Substitutions in a minibinder against a Variovorax DUF3077 protein

The site on this DUF3077 domain-containing protein from Variovorax posed a problem of mixed chemistry. Its helices and loops placed leucines and cysteines among polar and charged side chains, so a partner had to cover nonpolar surface without stranding polar groups away from water. Every effect reported here rests on a model's score for a predicted interface, so structures and outcomes alike were computed, not measured.

Target sequence: MAERTIARPSKPNASTASACASKPSASDLLENKQTQLTSLLTCCHGEDGLLAHCSSFDLLSNVLWLAADLSREAGELYQEVAAAAR

Starting 94-residue binder: SSRLIRRLRQLLSDAEMRDRVADGIDRFAAEDPEKAKLAQILMYAAIDDKDEAIETIEEFDNPKFDDDVEELKEAVENGDFDEGIEIAKEMLSN

Co-folded model of the target and the binder:
């Protein structure tokens, strides 16, 4: 079965230039999760947002599910950052 | 409008977010397969993936939208993804 290919840009994995820096810290991952969550909510809210163009309750439910997932992951990363700061 | 398109491109510039959005579309597909296919087309157009967009457009089988589908395919083939996104948005609004 083929992997879902909806997002398949032809980007080379950038592992070549950053092999020794390929392990993002928990702090880097946390920042990334916050950026992802912000981008999702920015895409959706307001008169010009995605939800204004769709009146589907199912779409809203799926957006909120994704936002909750990102928020939960950010919370887990925050605990890692806090633990490392001891 | 053009602000939504910019917001979509910003959101989908992140490969992990593209994967997560695709997963959300798959869940939505269980409830409304037709709208899920339109959402896939919108996503492909937002990331400039002409081949996947056209392939998904050609799977769309609803005579109600035959004229819209032709316009959408032509816009995508010409690389006019902003126009393609507008057409897909109108189809989603029915």
């Amino acid at each position: 079965m083929a992997e879902r290919t909806i997002a398949r840009p032809s980007k080379p994995n950038a592992s070549t230039a950053s092999a020794c820096a390929s392990k993002p810290s928990a702090s880097d991952l946390l920042e990334n999760k916050q950026t992802q969550l912000t981008s999702l909510l920015t895409c959706c809210h307001g008169e010009d947002g995605l939800l204004a163009h769709c009146s589907s309750f199912d779409l809203l439910s799926n957006v909120l599910w994704l936002a909750a997932d990102l928020s939960r992951e950010a919370g887990e990363l925050y605990q890692e950052v806090a633990a490392a700061a001891r | 409008s053009s602000r939504l398109i910019r917001r979509l491109r910003q959101l989908l510039s992140d490969a992990e977010m593209r994967d997560r959005v695709a997963d959300g579309i798959d869940r939505f597909a269980a409830e409304d397969p037709e709208k899920a296919k339109l959402a896939q087309i919108l996503m492909y157009a937002a990331i400039d993936d002409k081949d996947e967009a056209i392939e998904t457009i050609e799977e769309f089988d609803n005579p109600k939208f035959d004229d819209d589908v032709e316009e959408l395919k032509e816009a995508v083939e010409n690389g006019d993804f902003d126009e393609g996104i507008e057409i897909a948005k109108e189809m989603l609004s029915n």

Each candidate was compared with the template, the best design up to that point. Residues belong to the binder unless marked as the target's.

The first candidate, D14Y, was predicted to be very harmful. D14 sat in the loop after helix 1, resting against target Q36 and hydrogen bonding to it. The tyrosine variant could not be placed reliably, perhaps because the ring was too bulky for this polar contact.

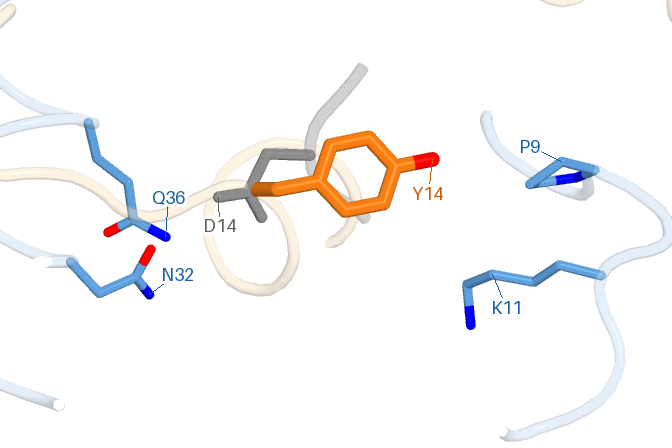
D14Y overlaid on the template's pose, with the old side chain gray, the new one orange and target P9, K11, N32 and Q36 blue. These views use one predicted model apiece and draw its polar contacts as dashes; the text follows the consensus of the predictions, so the two can differ.

A22I, in helix 2, was predicted to be harmless but offered no gain, and was not kept. Alanine had touched target I6, whereas isoleucine found no lasting partner. Contacts from L4 to target H53 and from R20 to target L70 also lapsed, at little apparent cost.

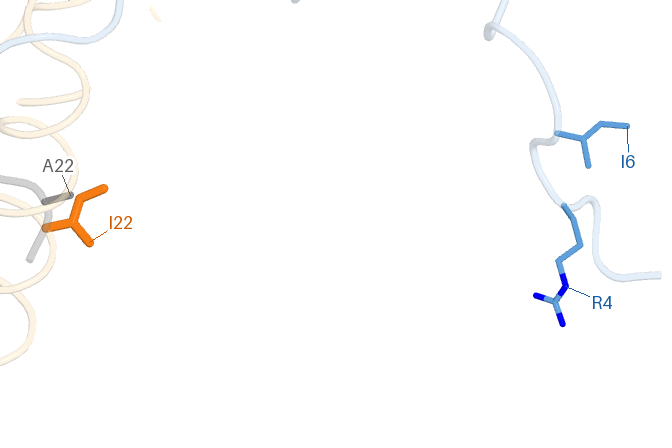
A22I beside target R4 and I6.

M17I + R27K + E31K, all in helix 2, was far inferior by the score. M17 had lain against target Q36 and L70, R27 against target W65, and E31 near the like charge of target D58. Lysine might have relieved that repulsion, but no dependable pose emerged, and the damage could not be assigned to one substitution.

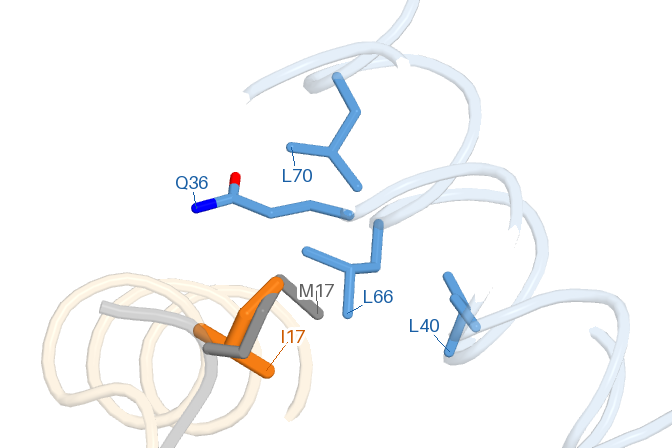
M17I with target Q36, L40, L66 and L70.

K89L, in helix 6, was predicted to be helpful and became the template. Lysine had leaned on target H53, while leucine only grazed target L50 and C54. R3 lost its salt bridge to target D48, and R7 its hydrogen bond to the backbone of target H45. An uncharged side chain may have suited these nonpolar neighbours, though the contacts alone did not explain the gain.

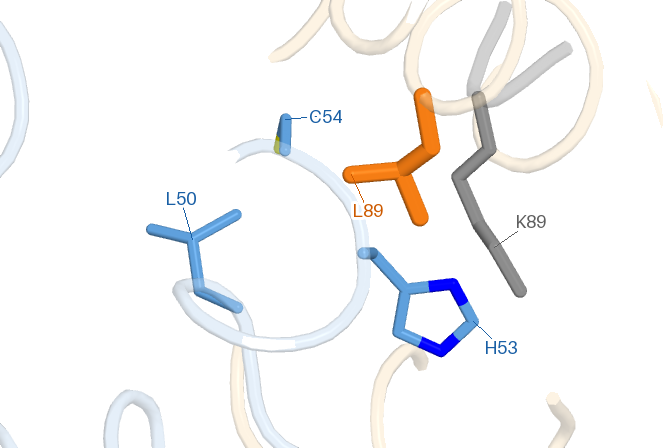
K89L near target L50, H53 and C54.

A39L, in helix 3, was far superior by the score and was carried forward. Alanine had made no consistent contact, but leucine reached target L50 and L59. The longer side chain probably filled a gap and shielded both target leucines from water.

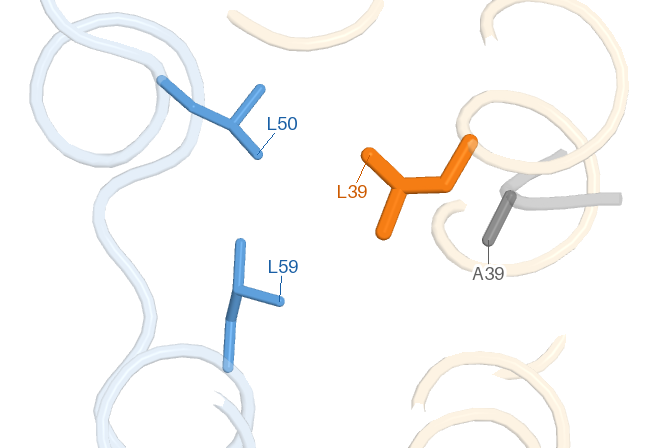
A39L with target L50 and L59.

L11E was predicted to be strongly harmful. From helix 1, L11 had nestled against target S39, L40 and C43, and with glutamate the model could not settle on an arrangement. The likely cause was the cost of burying a carboxylate on a largely nonpolar patch.

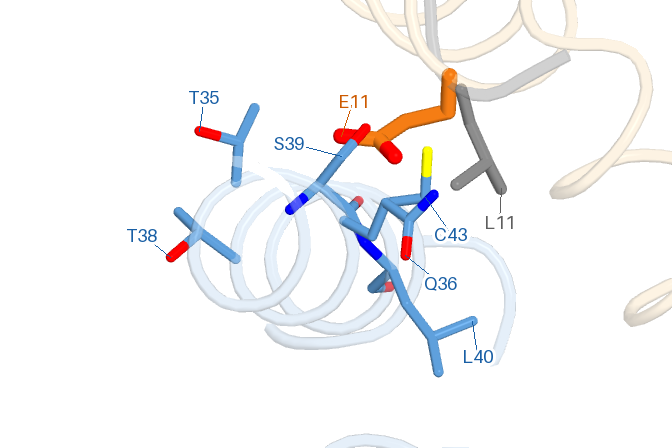
L11E overlaid on the template's pose, near target S39, L40 and C43.

R27K + A46L + S93A was inferior by the score. Lysine still touched target N62 and W65 but lacked arginine's hydrogen bond to the former. Position 46 in helix 3 stayed out of contact, and position 93 in helix 6 kept its backbone hydrogen bond to target H53. L8 gained target C43 while L39 lost target L50. Either loss could have mattered, but no substitution was tested alone.

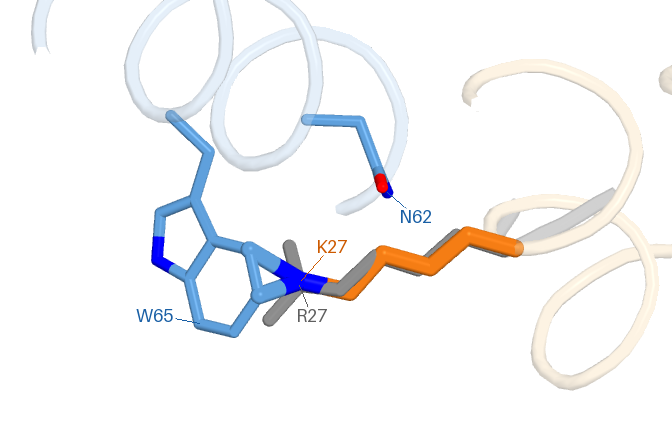
R27K beside target N62 and W65.

The candidate S1T + L11Q + R27P was predicted to be very harmful and had no reliable pose. S1 had only brushed target D48, but glutamine made the nonpolar contact at position 11 polar, and proline removed the arginine that met target N62 and W65. Proline could also have distorted helix 2, so several causes were plausible.

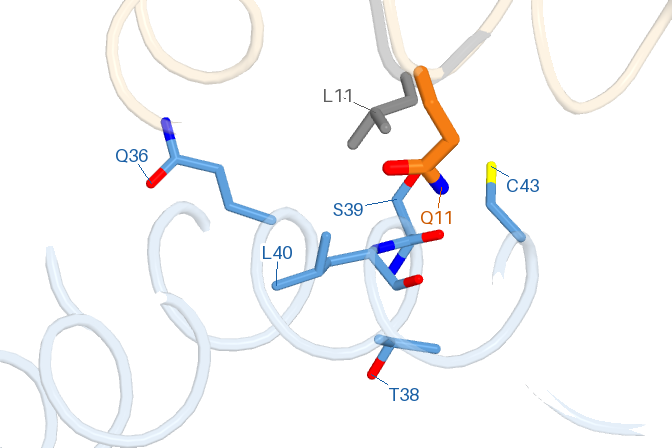
L11Q overlaid on the template's pose, near target S39, L40 and C43.

S1R, at the amino terminus, was far inferior by the score. A glancing contact with target D48 gave way to an equally faint one with target H53, which did not account for so large an effect.

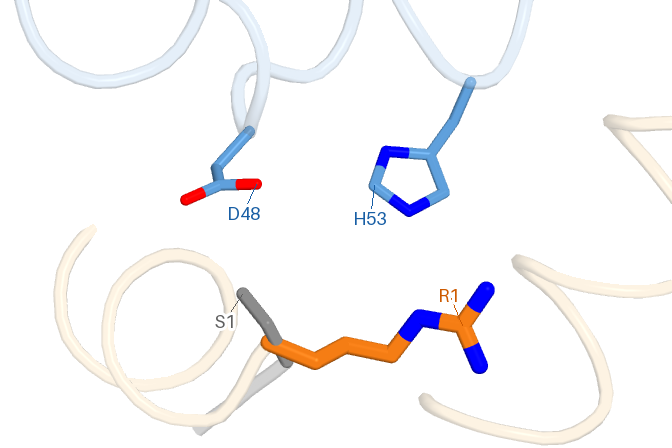
S1R with target D48 and H53.

R7Q + L11D + K35Y was predicted to be severely harmful, and the binder's placement became uncertain. In the template, R7 in helix 1 lay against target T42 and C43, and K35 in helix 3 against target C54. Given the L11E result, aspartate facing target L40 and C43 was the natural suspect, although the other substitutions may have contributed.

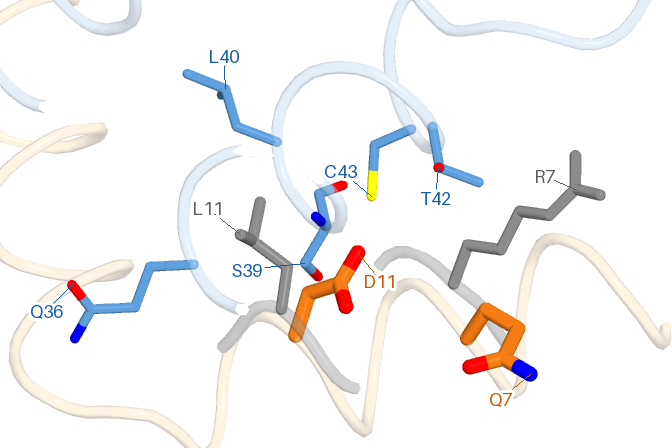
L11D and R7Q overlaid on the template's pose, with target S39, L40, T42 and C43.

E16M, in helix 2, was far inferior by the score. Glutamate had formed a salt bridge with target K33, while methionine held no steady contact. The bridge apparently outweighed any repulsion from nearby target E73.

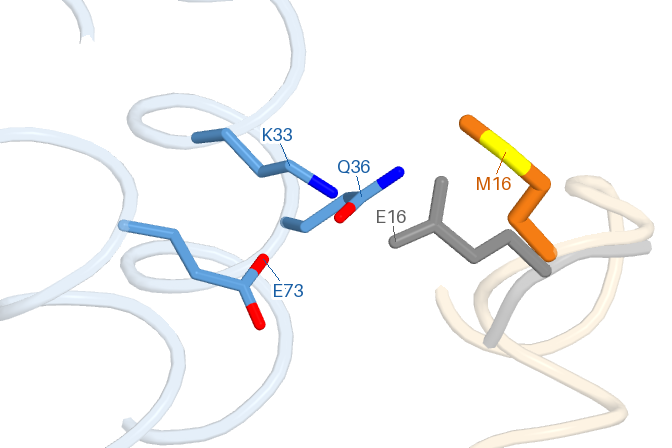
E16M near target K33, Q36 and E73.

R7N + G24M + E52D was superior by the score and became the template. Glycine in helix 2 had scarcely reached target N62, whereas methionine lay across target N62, V63 and L66. N7 kept target C43 but gave up target T42, and position 52 in helix 4 remained outside the interface. L4, L8 and F28 picked up target L50, C43 and S56, respectively, while R20 lost target L70. Methionine's added packing and greater helix propensity offered a plausible explanation, but its share was not isolated.

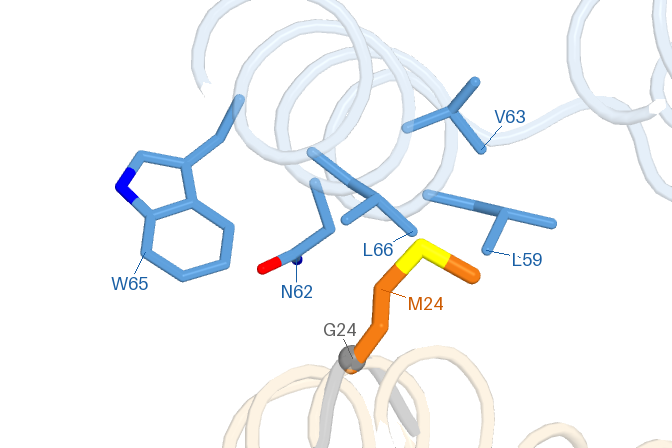
G24M with target L59, N62, V63, W65 and L66.

K35D was predicted to be harmless, and the template stood. Aspartate rested on target C54 as lysine had, although L4 slipped off target L50. The sign of the charge seemed to matter little here.

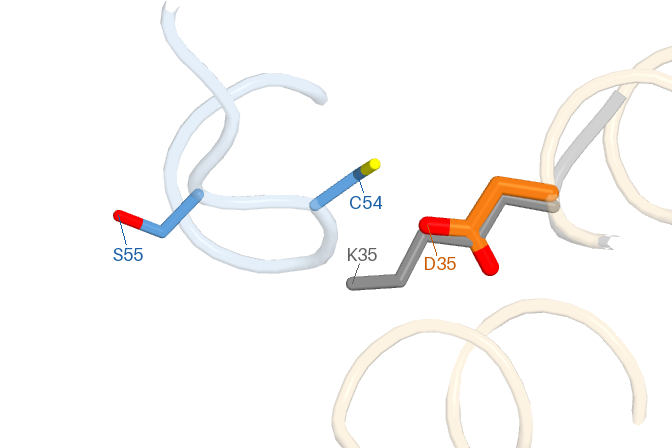
K35D beside target C54 and S55.

N7Q + E16S + R27W was predicted to be harmful. Glutamine added a contact with target T42, but serine lost the salt bridge to target K33 and the hydrogen bond to target Q36. Tryptophan left target W65 and merely skimmed target N62, while L39 lost target L50. The missing bridge echoed E16M, though it need not have been the only cause.

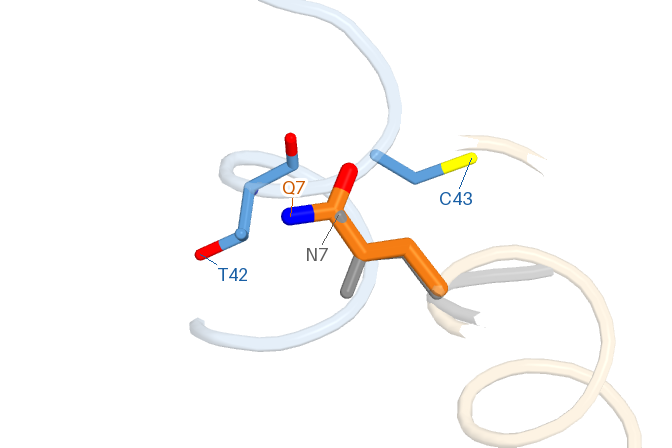
N7Q near target T42 and C43, with the template overlaid on the new pose.

N7H was about level with the template by the score and was not adopted. Histidine retained target C43 and also reached target T42, suggesting that this extra contact was worth little.

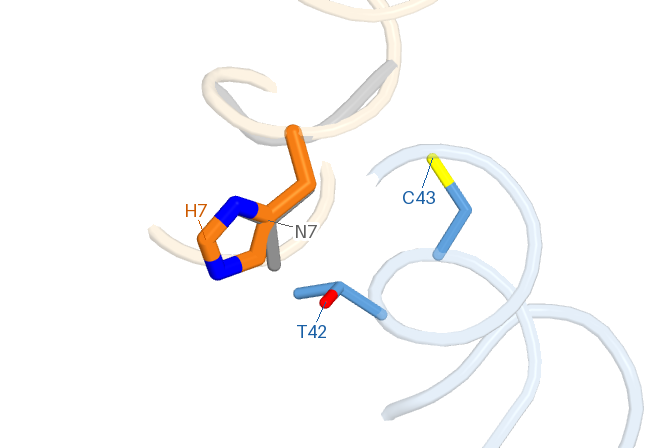
N7H with target T42 and C43.

D14E was predicted to be harmless, leaving the template unchanged. Glutamate no longer packed against target Q36 but still hydrogen bonded to it, and added a bond to target N32. Unlike tyrosine, either acid seemed able to serve this loop position.

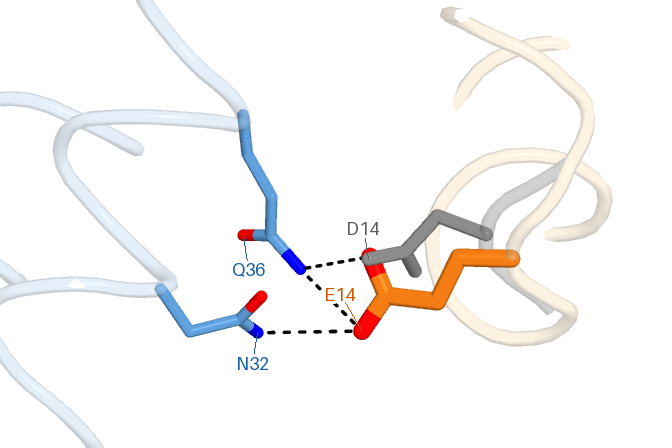
D14E near target N32 and Q36, with the template overlaid on the new pose.

The best design overall carried R7N + G24M + A39L + E52D + K89L. It was far superior to the start by the score, and its interface was predicted with confidence.

Final sequence: SSRLIRNLRQLLSDAEMRDRVADMIDRFAAEDPEKAKLLQILMYAAIDDKDDAIETIEEFDNPKFDDDVEELKEAVENGDFDEGIEIALEMLSN

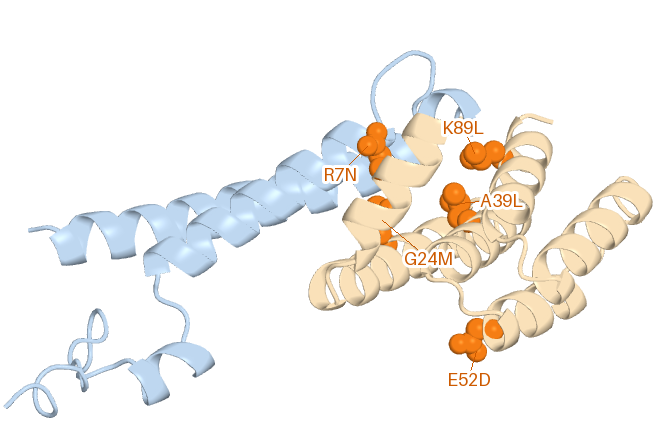
The final complex, with the target pale blue, the binder pale orange and side chains that differ from the start as orange spheres.

For this target, the predictions favored nonpolar side chains on the hydrophobic patches. The clearest cases were L11 against target L40 and C43, and L39 against target L50 and L59. Leucine was also preferred to lysine at position 89. Methionine at 24 covered target V63 and L66, though its support came only from a combined change.

Around that packing, the predictions favored glutamate at 16 facing target K33, either acid at 14 facing target Q36 and, more tentatively, arginine at 27 beside target W65. Position 7 accepted asparagine or histidine, and position 35 either charge. The changes to avoid were a charge, and possibly any polar group, at 11, tyrosine at 14, loss of the salt bridge at 16, and arginine at position 1.